Recognition of a bacterial isoprenyl transferase by a minibinder

A tryptophan set among arginines marks this site on a bacterial isoprenyl transferase. Its broad ring, with a proline and a valine nearby, offers a nonpolar surface in mostly charged surroundings. The binder is a helical protein of 63 residues. Nothing here has been measured in an assay, and all structures and effects on binding are a model's predictions.

Target sequence: MRREVKAPNPHPSGATPPPIPADKVPHHVAIVMDGNGRWAKQRGLPRTAGHEAGEASLFDCVEGAIELGIGAISAYAFSTENWRRSPEEVRFLMGFNRDVIRRRRDEMHELGVRVRWAGRRPRLWRSVIKELEVAEELTKDNDVLTLTMCVNYGGRAEIADAAAAIAREVAAGRLKPDKVDEETVARFLDEPDMPDVDLFVRSSGENRTSNFLLWQSAYAELVFLDTLWPDFDRRQLWQACEEYASRQRRFGSA

Starting binder sequence: EPFIFRDGGDAEYYYYLFKNMSSRERRRIIREEFGDDVTDEELEFLEDLVLFQLGYRARRRRR

The predicted pose of the binder on its target:
Amino acid sequence: MRREVKAPNPHPSGATPPPIPADKVPHHVAIVMDGNGRWAKQRGLPRTAGHEAGEASLFDCVEGAIELGIGAISAYAFSTENWRRSPEEVRFLMGFNRDVIRRRRDEMHELGVRVRWAGRRPRLWRSVIKELEVAEELTKDNDVLTLTMCVNYGGRAEIADAAAAIAREVAAGRLKPDKVDEETVARFLDEPDMPDVDLFVRSSGENRTSNFLLWQSAYAELVFLDTLWPDFDRRQLWQACEEYASRQRRFGSA
Amino acid sequence: EPFIFRDGGDAEYYYYLFKNMSSRERRRIIREEFGDDVTDEELEFLEDLVLFQLGYRARRRRR
């Protein structure tokens, strides 16, 4: 029996979702949550304060995504390139990611959000992995929206790991080399059921994908906003979705 | 500041120096840098992380 789910909270500003036709709403939105450091620097605060200020932004976007009818959000929470940040910041981010997941998973469950993890295990704290796996198990039967937390994620690493797994299947005789195609590669990715990205959004004014969801975003519309991540909420997400819908009307009428 | 965090040094020299010392010595250096509140689990994590970062700098220096 499907349990009752909580409706998303209204935005405090009173803002409501724009009137995008349902067939023009992106199903899967990928988000690069950039600008926490710049936000903190502008305020004379340590970079860790920027990460803390940005926590609410993601979960506001999840609620706004539900209101608009988006089916999936993938969030770039910690990249494989982030290991090269200062050891103090990396240490902070491990504890921060663990604590954010622990703080938010029950609310995500109440909203009917299915939480997934995409990324590698090496070097992550065991406690981060544990909280991700607990969130996955708690929310596994939810179907309002899938939130994928991309923690220790890199698109090139994901493809390389898929290639290695395919090579092992071939070596074991369970897969013929001539049978490896695009569908095969997709099956061996971290989240094989992840739909292709329709809309790729990046905050903080940088115009690049930074190794996020390389395979899944091959055909995505790219929208880059100047807003720093701690200032980003469902209203900026909706702005990006309006741009997406506008591009779909042009292509549909051509 | 400790040589493991110094910019502009011989990256290859510092990598092999840190890599070749004992785990105990690496952790002592890390504790000196990060202070008394670092747990033993965090020391192990930071030891691995610093080795990774020094190795990365050493390879990029060569290029």

At the start, the binder's third helix supplies most of the interface. Its Leu49 rests against the target's Trp83, Pro87 and Val90, while Phe45 covers Trp83, Val90, Met94 and Trp125. From the same helix, Leu46 meets Pro87, Phe52 meets Trp83 and Arg123, and Tyr56 lies along Arg84. Binder Gln53 hydrogen-bonds to the backbone of Trp83 and Arg85, and Glu42 and Asp48 form salt bridges with the target's Arg91 and Arg123, respectively. From the binder's second helix, Phe34 reaches Pro87 and Glu88.

All edits are to the binder. Each variant is made from, and compared with, the working design, meaning the best design so far.

1. With E42L and F45Y, the variant is predicted to bind much more weakly. Leucine cannot keep the salt bridge from Glu42 to the target's Arg91, and tyrosine adds a hydroxyl to a ring that lies on nonpolar target residues, including Val90 and Met94. Either could be costly, but the variant has no reliable placement on the target, and the two effects cannot be separated. The starting sequence remains the working design.

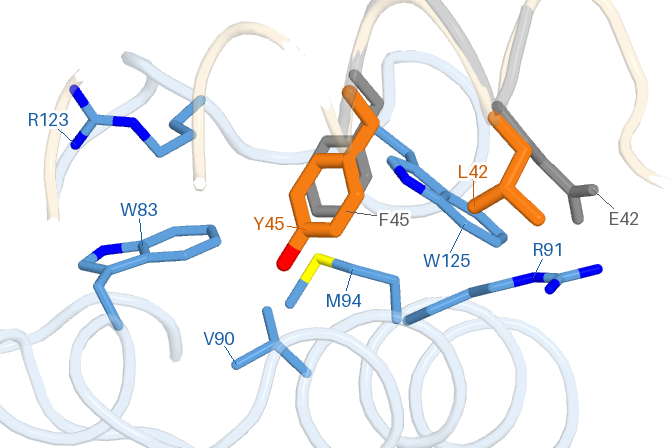
F45Y and E42L are laid onto the earlier design's pose near target Trp83, Arg91, Met94 and Trp125, with old side chains in gray, new ones in orange and target residues in blue. Here and below, any dashes link polar atoms that lie close in one sampled model; the text counts only contacts that most of the models share.

2. F34R and Y56D make the modelled interaction weaker. Both trade an aromatic ring for a charge, at positions that otherwise touch the target's Pro87 and Glu88 (Phe34) and Arg84 (Tyr56). The new charges look complementary to Glu88 and Arg84, but the predicted complex is too uncertain to show whether they pair. Lost ring packing may outweigh any attraction. Neither edit is kept.

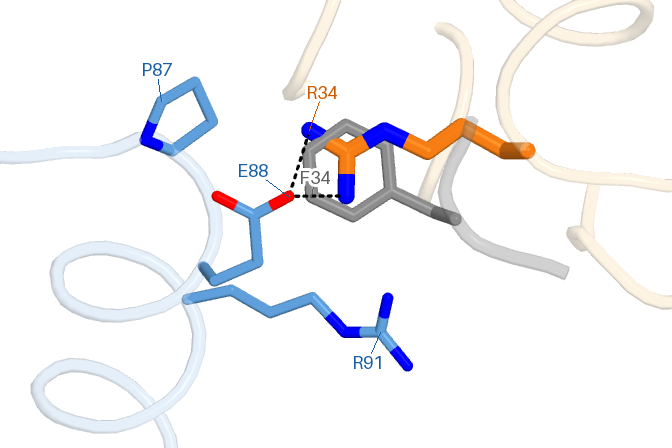
F34R is shown with target Pro87, Glu88 and Arg91.

3. F34M alone gives a variant predicted to bind more tightly. Methionine touches the same target residues as phenylalanine, Pro87 and Glu88, while elsewhere binder Asp48 loses its salt bridge to Arg123. These contacts do not explain the gain, although a flexible chain may fit against the proline more comfortably than a rigid ring. Met34 enters the working design.

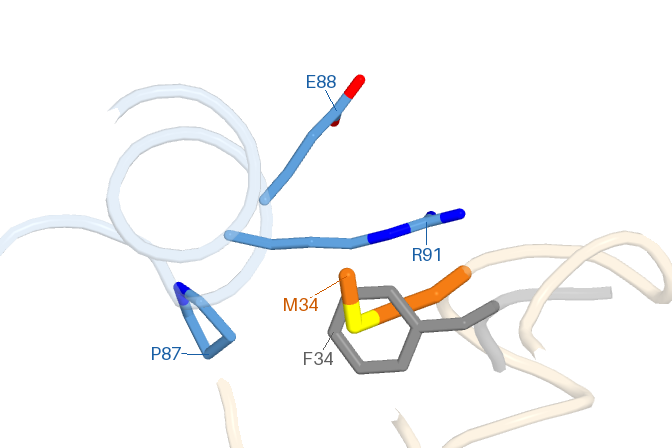
F34M is shown beside target Pro87, Glu88 and Arg91.

4. When E33R and F52Y are made together, the modelled interaction gets much stronger. Glu33, on the binder's second helix, has no lasting contact with the target, whereas Arg33 forms a salt bridge with Glu88, an acid in a largely basic site. On the third helix, Tyr52 preserves the ring's packing against Trp83 and Arg123 and adds packing and a hydrogen bond with Arg84. Binder Phe5 and Leu46 loosen from Pro87. Both new polar contacts plausibly help, though this variant cannot divide the credit. Both edits are carried forward.

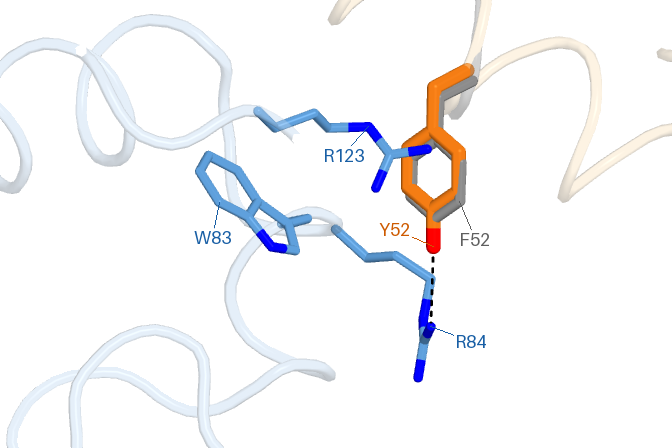
F52Y is shown among target Trp83, Arg84 and Arg123.

5. The variant carrying L46E, L49W, Y52I and Y56W is predicted to bind much more weakly. No dependable complex emerges, so any explanation rests on the old contacts. Tryptophan may be too large for the place Leu49 occupies against the target's Trp83, Pro87 and Val90. Isoleucine gives up the ring and hydroxyl of Tyr52, Glu46 puts a charge near Pro87, and Trp56 enlarges the ring beside Arg84. All these edits are discarded.

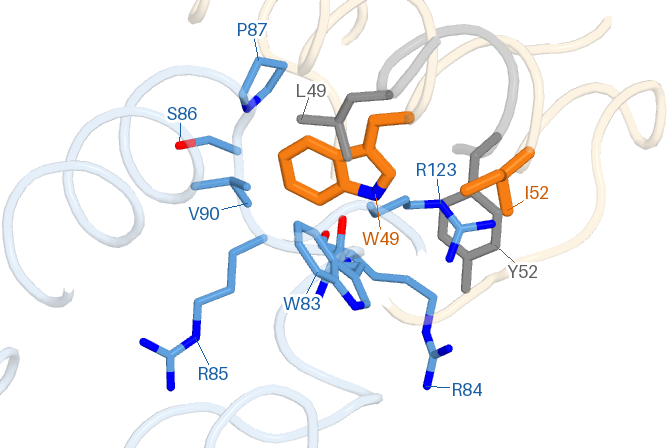
Y52I and L49W are laid onto the earlier design's pose near target Trp83, Arg84, Pro87, Val90 and Arg123.

6. With R33Y and Y52F, the modelled interaction gets weaker. Tyr33 still reaches the target's Glu88, but through packing and a hydrogen bond in place of a salt bridge. Phe52 retains only Arg123, losing Trp83 and Arg84. New packing by binder Val38, Phe45 and Leu46 apparently does not compensate. The result agrees with variant 4, again without separating the two positions, and the working design stands.

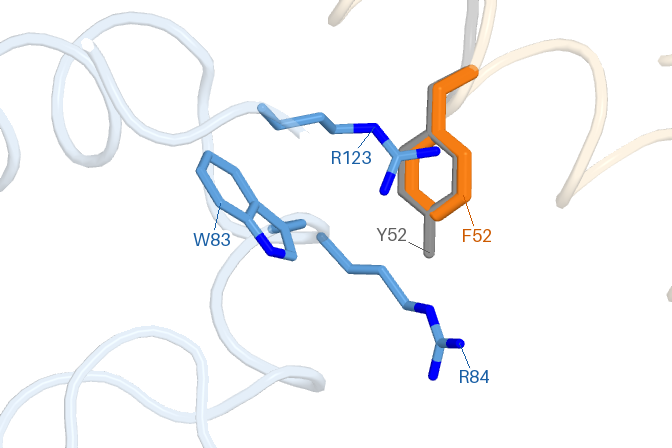
Y52F is shown with target Trp83, Arg84 and Arg123.

7. D7K, R24E, V38L and D48E yield a variant predicted to bind more tightly. In the loop before the binder's third helix, Val38 only grazes the target's Arg91, while the longer Leu38 settles against it. Arginine's hydrocarbon stem makes it a reasonable partner for a nonpolar side chain. Positions 7, 24 and 48 have no persistent target contact before or after. Elsewhere, binder Asp37 loses a salt bridge to Arg91, and packing lapses between Glu42 and Arg91 and between Leu49 and Trp83. Leu38 is the most visible explanation, but it is not tested alone. All four edits are kept.

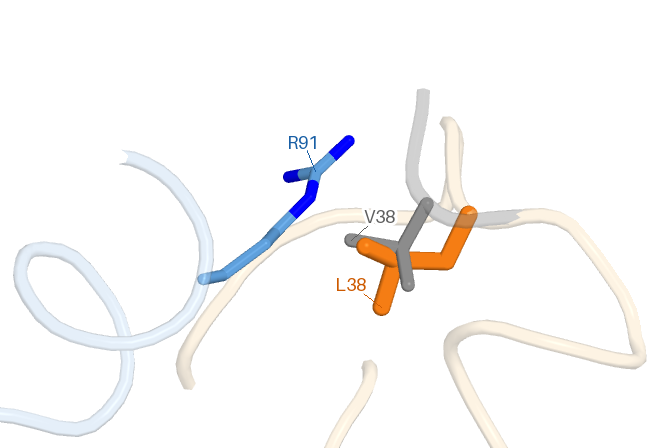
V38L is shown next to target Arg91.

8. F45Q leaves the modelled interaction about as strong as before. Glutamine gives up the ring's contacts with the target's Trp83, Val90 and Met94, stays against Trp125, and hydrogen-bonds to the backbone of Arg126. Binder Met34 and Asp37 gain contacts with Arg91, as does Glu42 with Trp125. The gains may offset the losses, or Phe45 may contribute less than its broad packing suggests. The edit is not adopted.

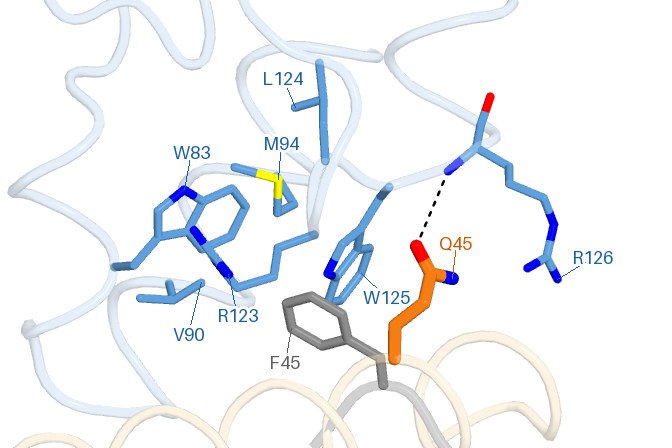
F45Q is shown with target Trp83, Val90, Met94, Trp125 and Arg126.

9. With F18Y and F45G, the variant is predicted to bind more tightly. Position 18, on the binder's first helix, makes no steady contact with the target in either form. Gly45 has no side chain and merely brushes Trp125, but binder Glu41, a helical turn away, now lies against Trp125 and hydrogen-bonds to the backbone of Arg126. Met34 also gains packing with Arg91. Removing the ring may let this end of the helix fit the target better, with glutamine perhaps too large to give the same benefit. An indirect effect of Tyr18 remains possible. Both edits join the working design.

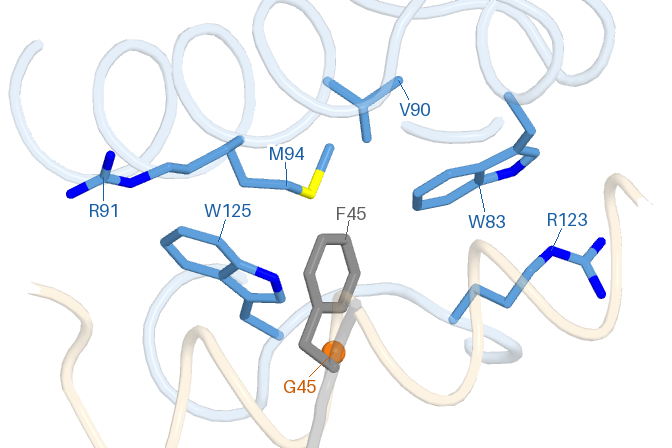
F45G is shown with target Trp83, Val90, Met94 and Trp125.

10. G8S and R60E produce no appreciable change in predicted binding. Neither the loop position 8 nor position 60, late in the third helix, holds a target contact before or after. Binder Tyr56 gains a hydrogen bond to Arg84, while the backbone hydrogen bond from Asp37 to Arg91 disappears. The edited positions seem tolerant, but the working design stays as it is.

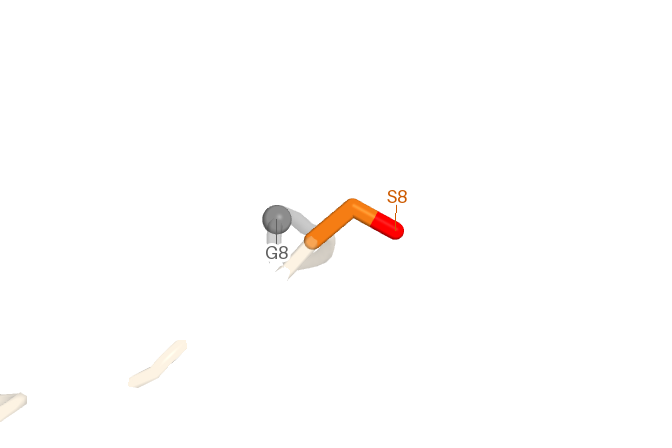
G8S is shown with no target residue close enough to be drawn.

11. After Y56F alone, the modelled interaction is essentially unchanged. Phenylalanine lies along the target's Arg84 just as tyrosine does, suggesting that the ring is sufficient and the hydroxyl adds little. The backbone hydrogen bond from binder Asp37 to Arg91 is again lost without evident cost. The working design retains Tyr56.

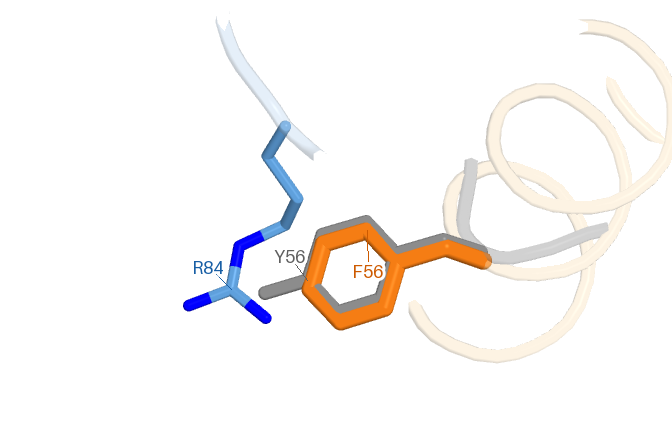
Y56F is shown beside target Arg84.

12. R33E, L38Q, E42F and Y56F together make the modelled interaction much weaker. The binder's position becomes uncertain, so new contacts cannot be assigned. Glu33 reverses the charge that pairs with the target's Glu88, Gln38 replaces a nonpolar contact with Arg91, and Phe42 cannot form a salt bridge with that arginine. Since Y56F is neutral alone, the other three edits are the likelier causes. None is carried forward.

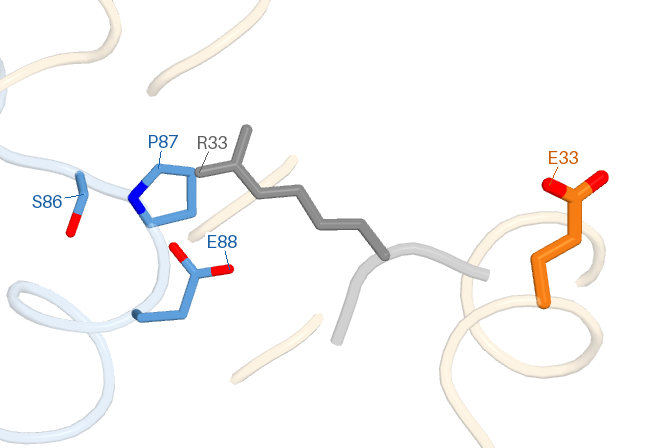
R33E is laid onto the earlier design's pose near target Ser86, Pro87 and Glu88.

13. The variant with L46F, E48Q, L49M and Y56D is predicted to bind much more weakly. Its contacts explain this poorly. Phe46 reaches the target's Arg91 as well as Pro87, Gln48 adds a hydrogen bond to the backbone of Arg123, Met49 keeps leucine's partners, and Asp56 forms a salt bridge with Arg84. On the other side, binder Arg60 comes close to the like-charged Arg84, Arg33 slips off Pro87, and Met34 leaves Arg91. Crowding, repulsion or the cost of stripping water from aspartate may outweigh the additions. The working design is unchanged.

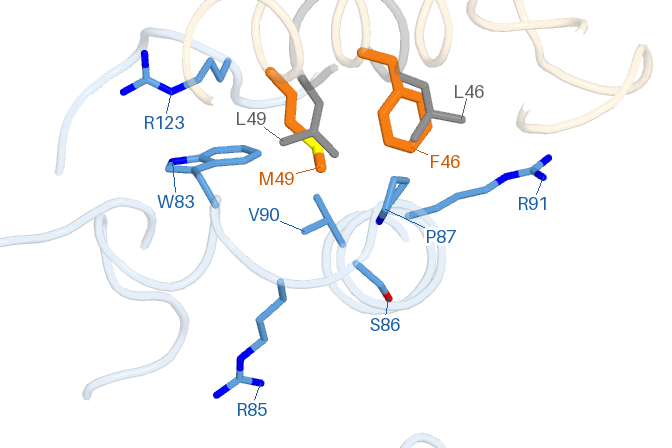
L49M and L46F are shown with target Trp83, Pro87, Val90 and Arg91.

14. With R33Y, L38Y, E48Q and Q53W, the modelled interaction gets much weaker. No trustworthy arrangement of the pair is predicted. In the working design, the amide of Gln53 hydrogen-bonds to the target's backbone at Trp83 and Arg85, a geometry that bulky tryptophan is unlikely to reproduce. The variant also removes the charge that pairs with Glu88 and alters the side chains against Arg91 and Arg123, so no single edit can be blamed. All are set aside.

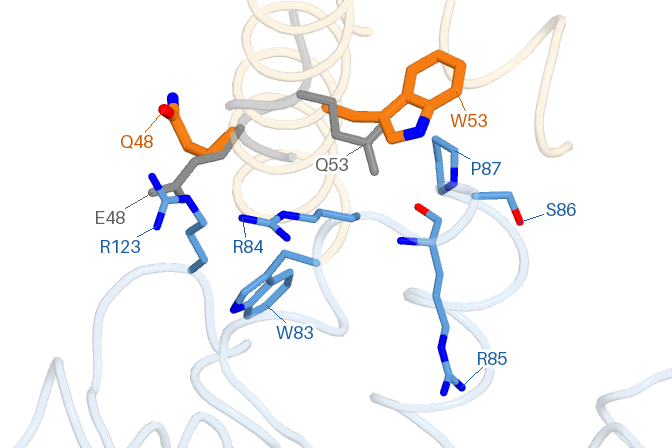
Q53W and E48Q are shown with target Trp83, Arg85, Pro87 and Arg123.

15. D40E and G55E leave predicted binding about the same. Both positions belong to the binder's third helix, but neither engages the target in its old or new form. Extra negative charge without a partner appears to gain nothing here, even near an arginine-rich site. The edits are not kept.

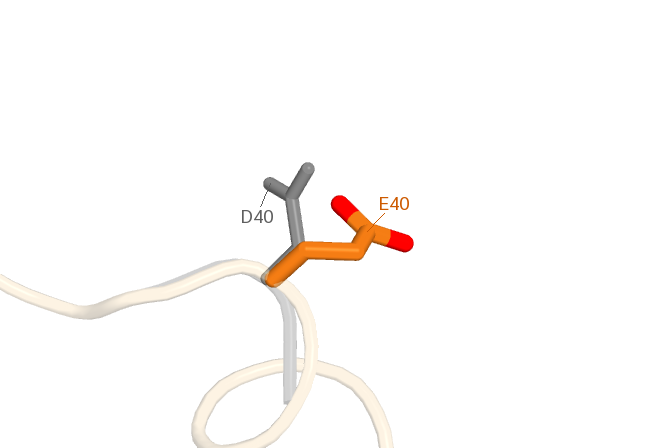
D40E is shown with no target residue near enough to appear.

16. R33E alone gives a variant predicted to bind more weakly. Arg33 rests on the target's Pro87 and pairs with Glu88, whereas glutamate holds neither and may be repelled by the acid. Binder Phe5 gains contact with Pro87, and Asp37 loses its backbone hydrogen bond to Arg91. By restoring the starting residue on its own, this variant supports a contribution from Arg33 that the combined edits could only suggest. Arg33 stays.

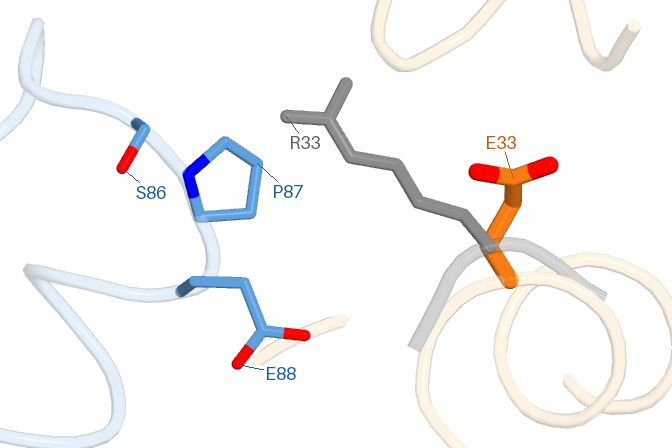
R33E is shown beside target Ser86, Pro87 and Glu88.

The best design overall is variant 9, which carries D7K, F18Y, R24E, E33R, F34M, V38L, F45G, D48E and F52Y. It is predicted to bind much more tightly than the starting design, and its interface is modelled with confidence.

Final binder sequence: EPFIFRKGGDAEYYYYLYKNMSSEERRRIIRERMGDDLTDEELEGLEELVLYQLGYRARRRRR

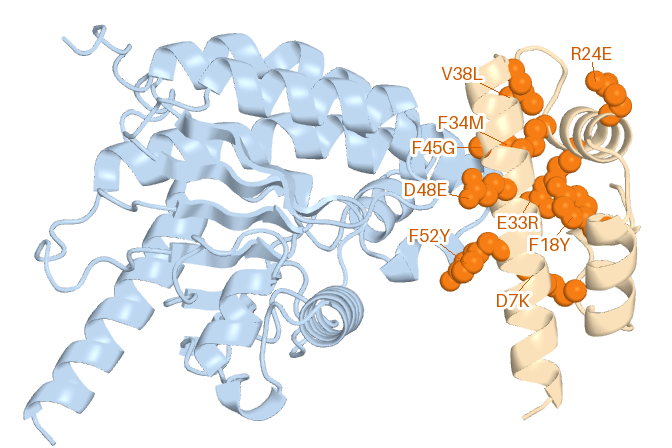
The whole final complex is shown with the target in pale blue, the binder in pale orange and the side chains that differ from the start as orange spheres.

The predictions favor a binder that covers the target's Trp83, Pro87 and Val90 with moderately sized nonpolar side chains: leucine at 46 and 49, and methionine in preference to phenylalanine at 34. Beside them, Gln53 supplies an amide for the target's backbone. Positions 46, 49 and 53 are edited only in combination, so their individual requirements remain inferences. Aromatic rings suit position 52, against Trp83 and Arg123, and position 56, against Arg84. Tyrosine is the better-supported choice at 52, although its hydrogen bond to Arg84 is absent from the final complex, while tyrosine and phenylalanine serve equally at 56.

Around this center, the predictions favor charges with specific partners. The clearest is binder Arg33 opposite Glu88, and the final complex also pairs binder Glu42 with Arg91 and Glu44 with Arg126. Leucine at 38 appears to suit the side of Arg91. Position 45 needs no ring, and glycine there accompanies new contacts from binder Glu41 to the target around Trp125. The predictions argue against an acid at 33 and, less certainly, against removing the acid at 42, placing aspartate at 56, or crowding 46, 49 and 53 with large aromatic side chains.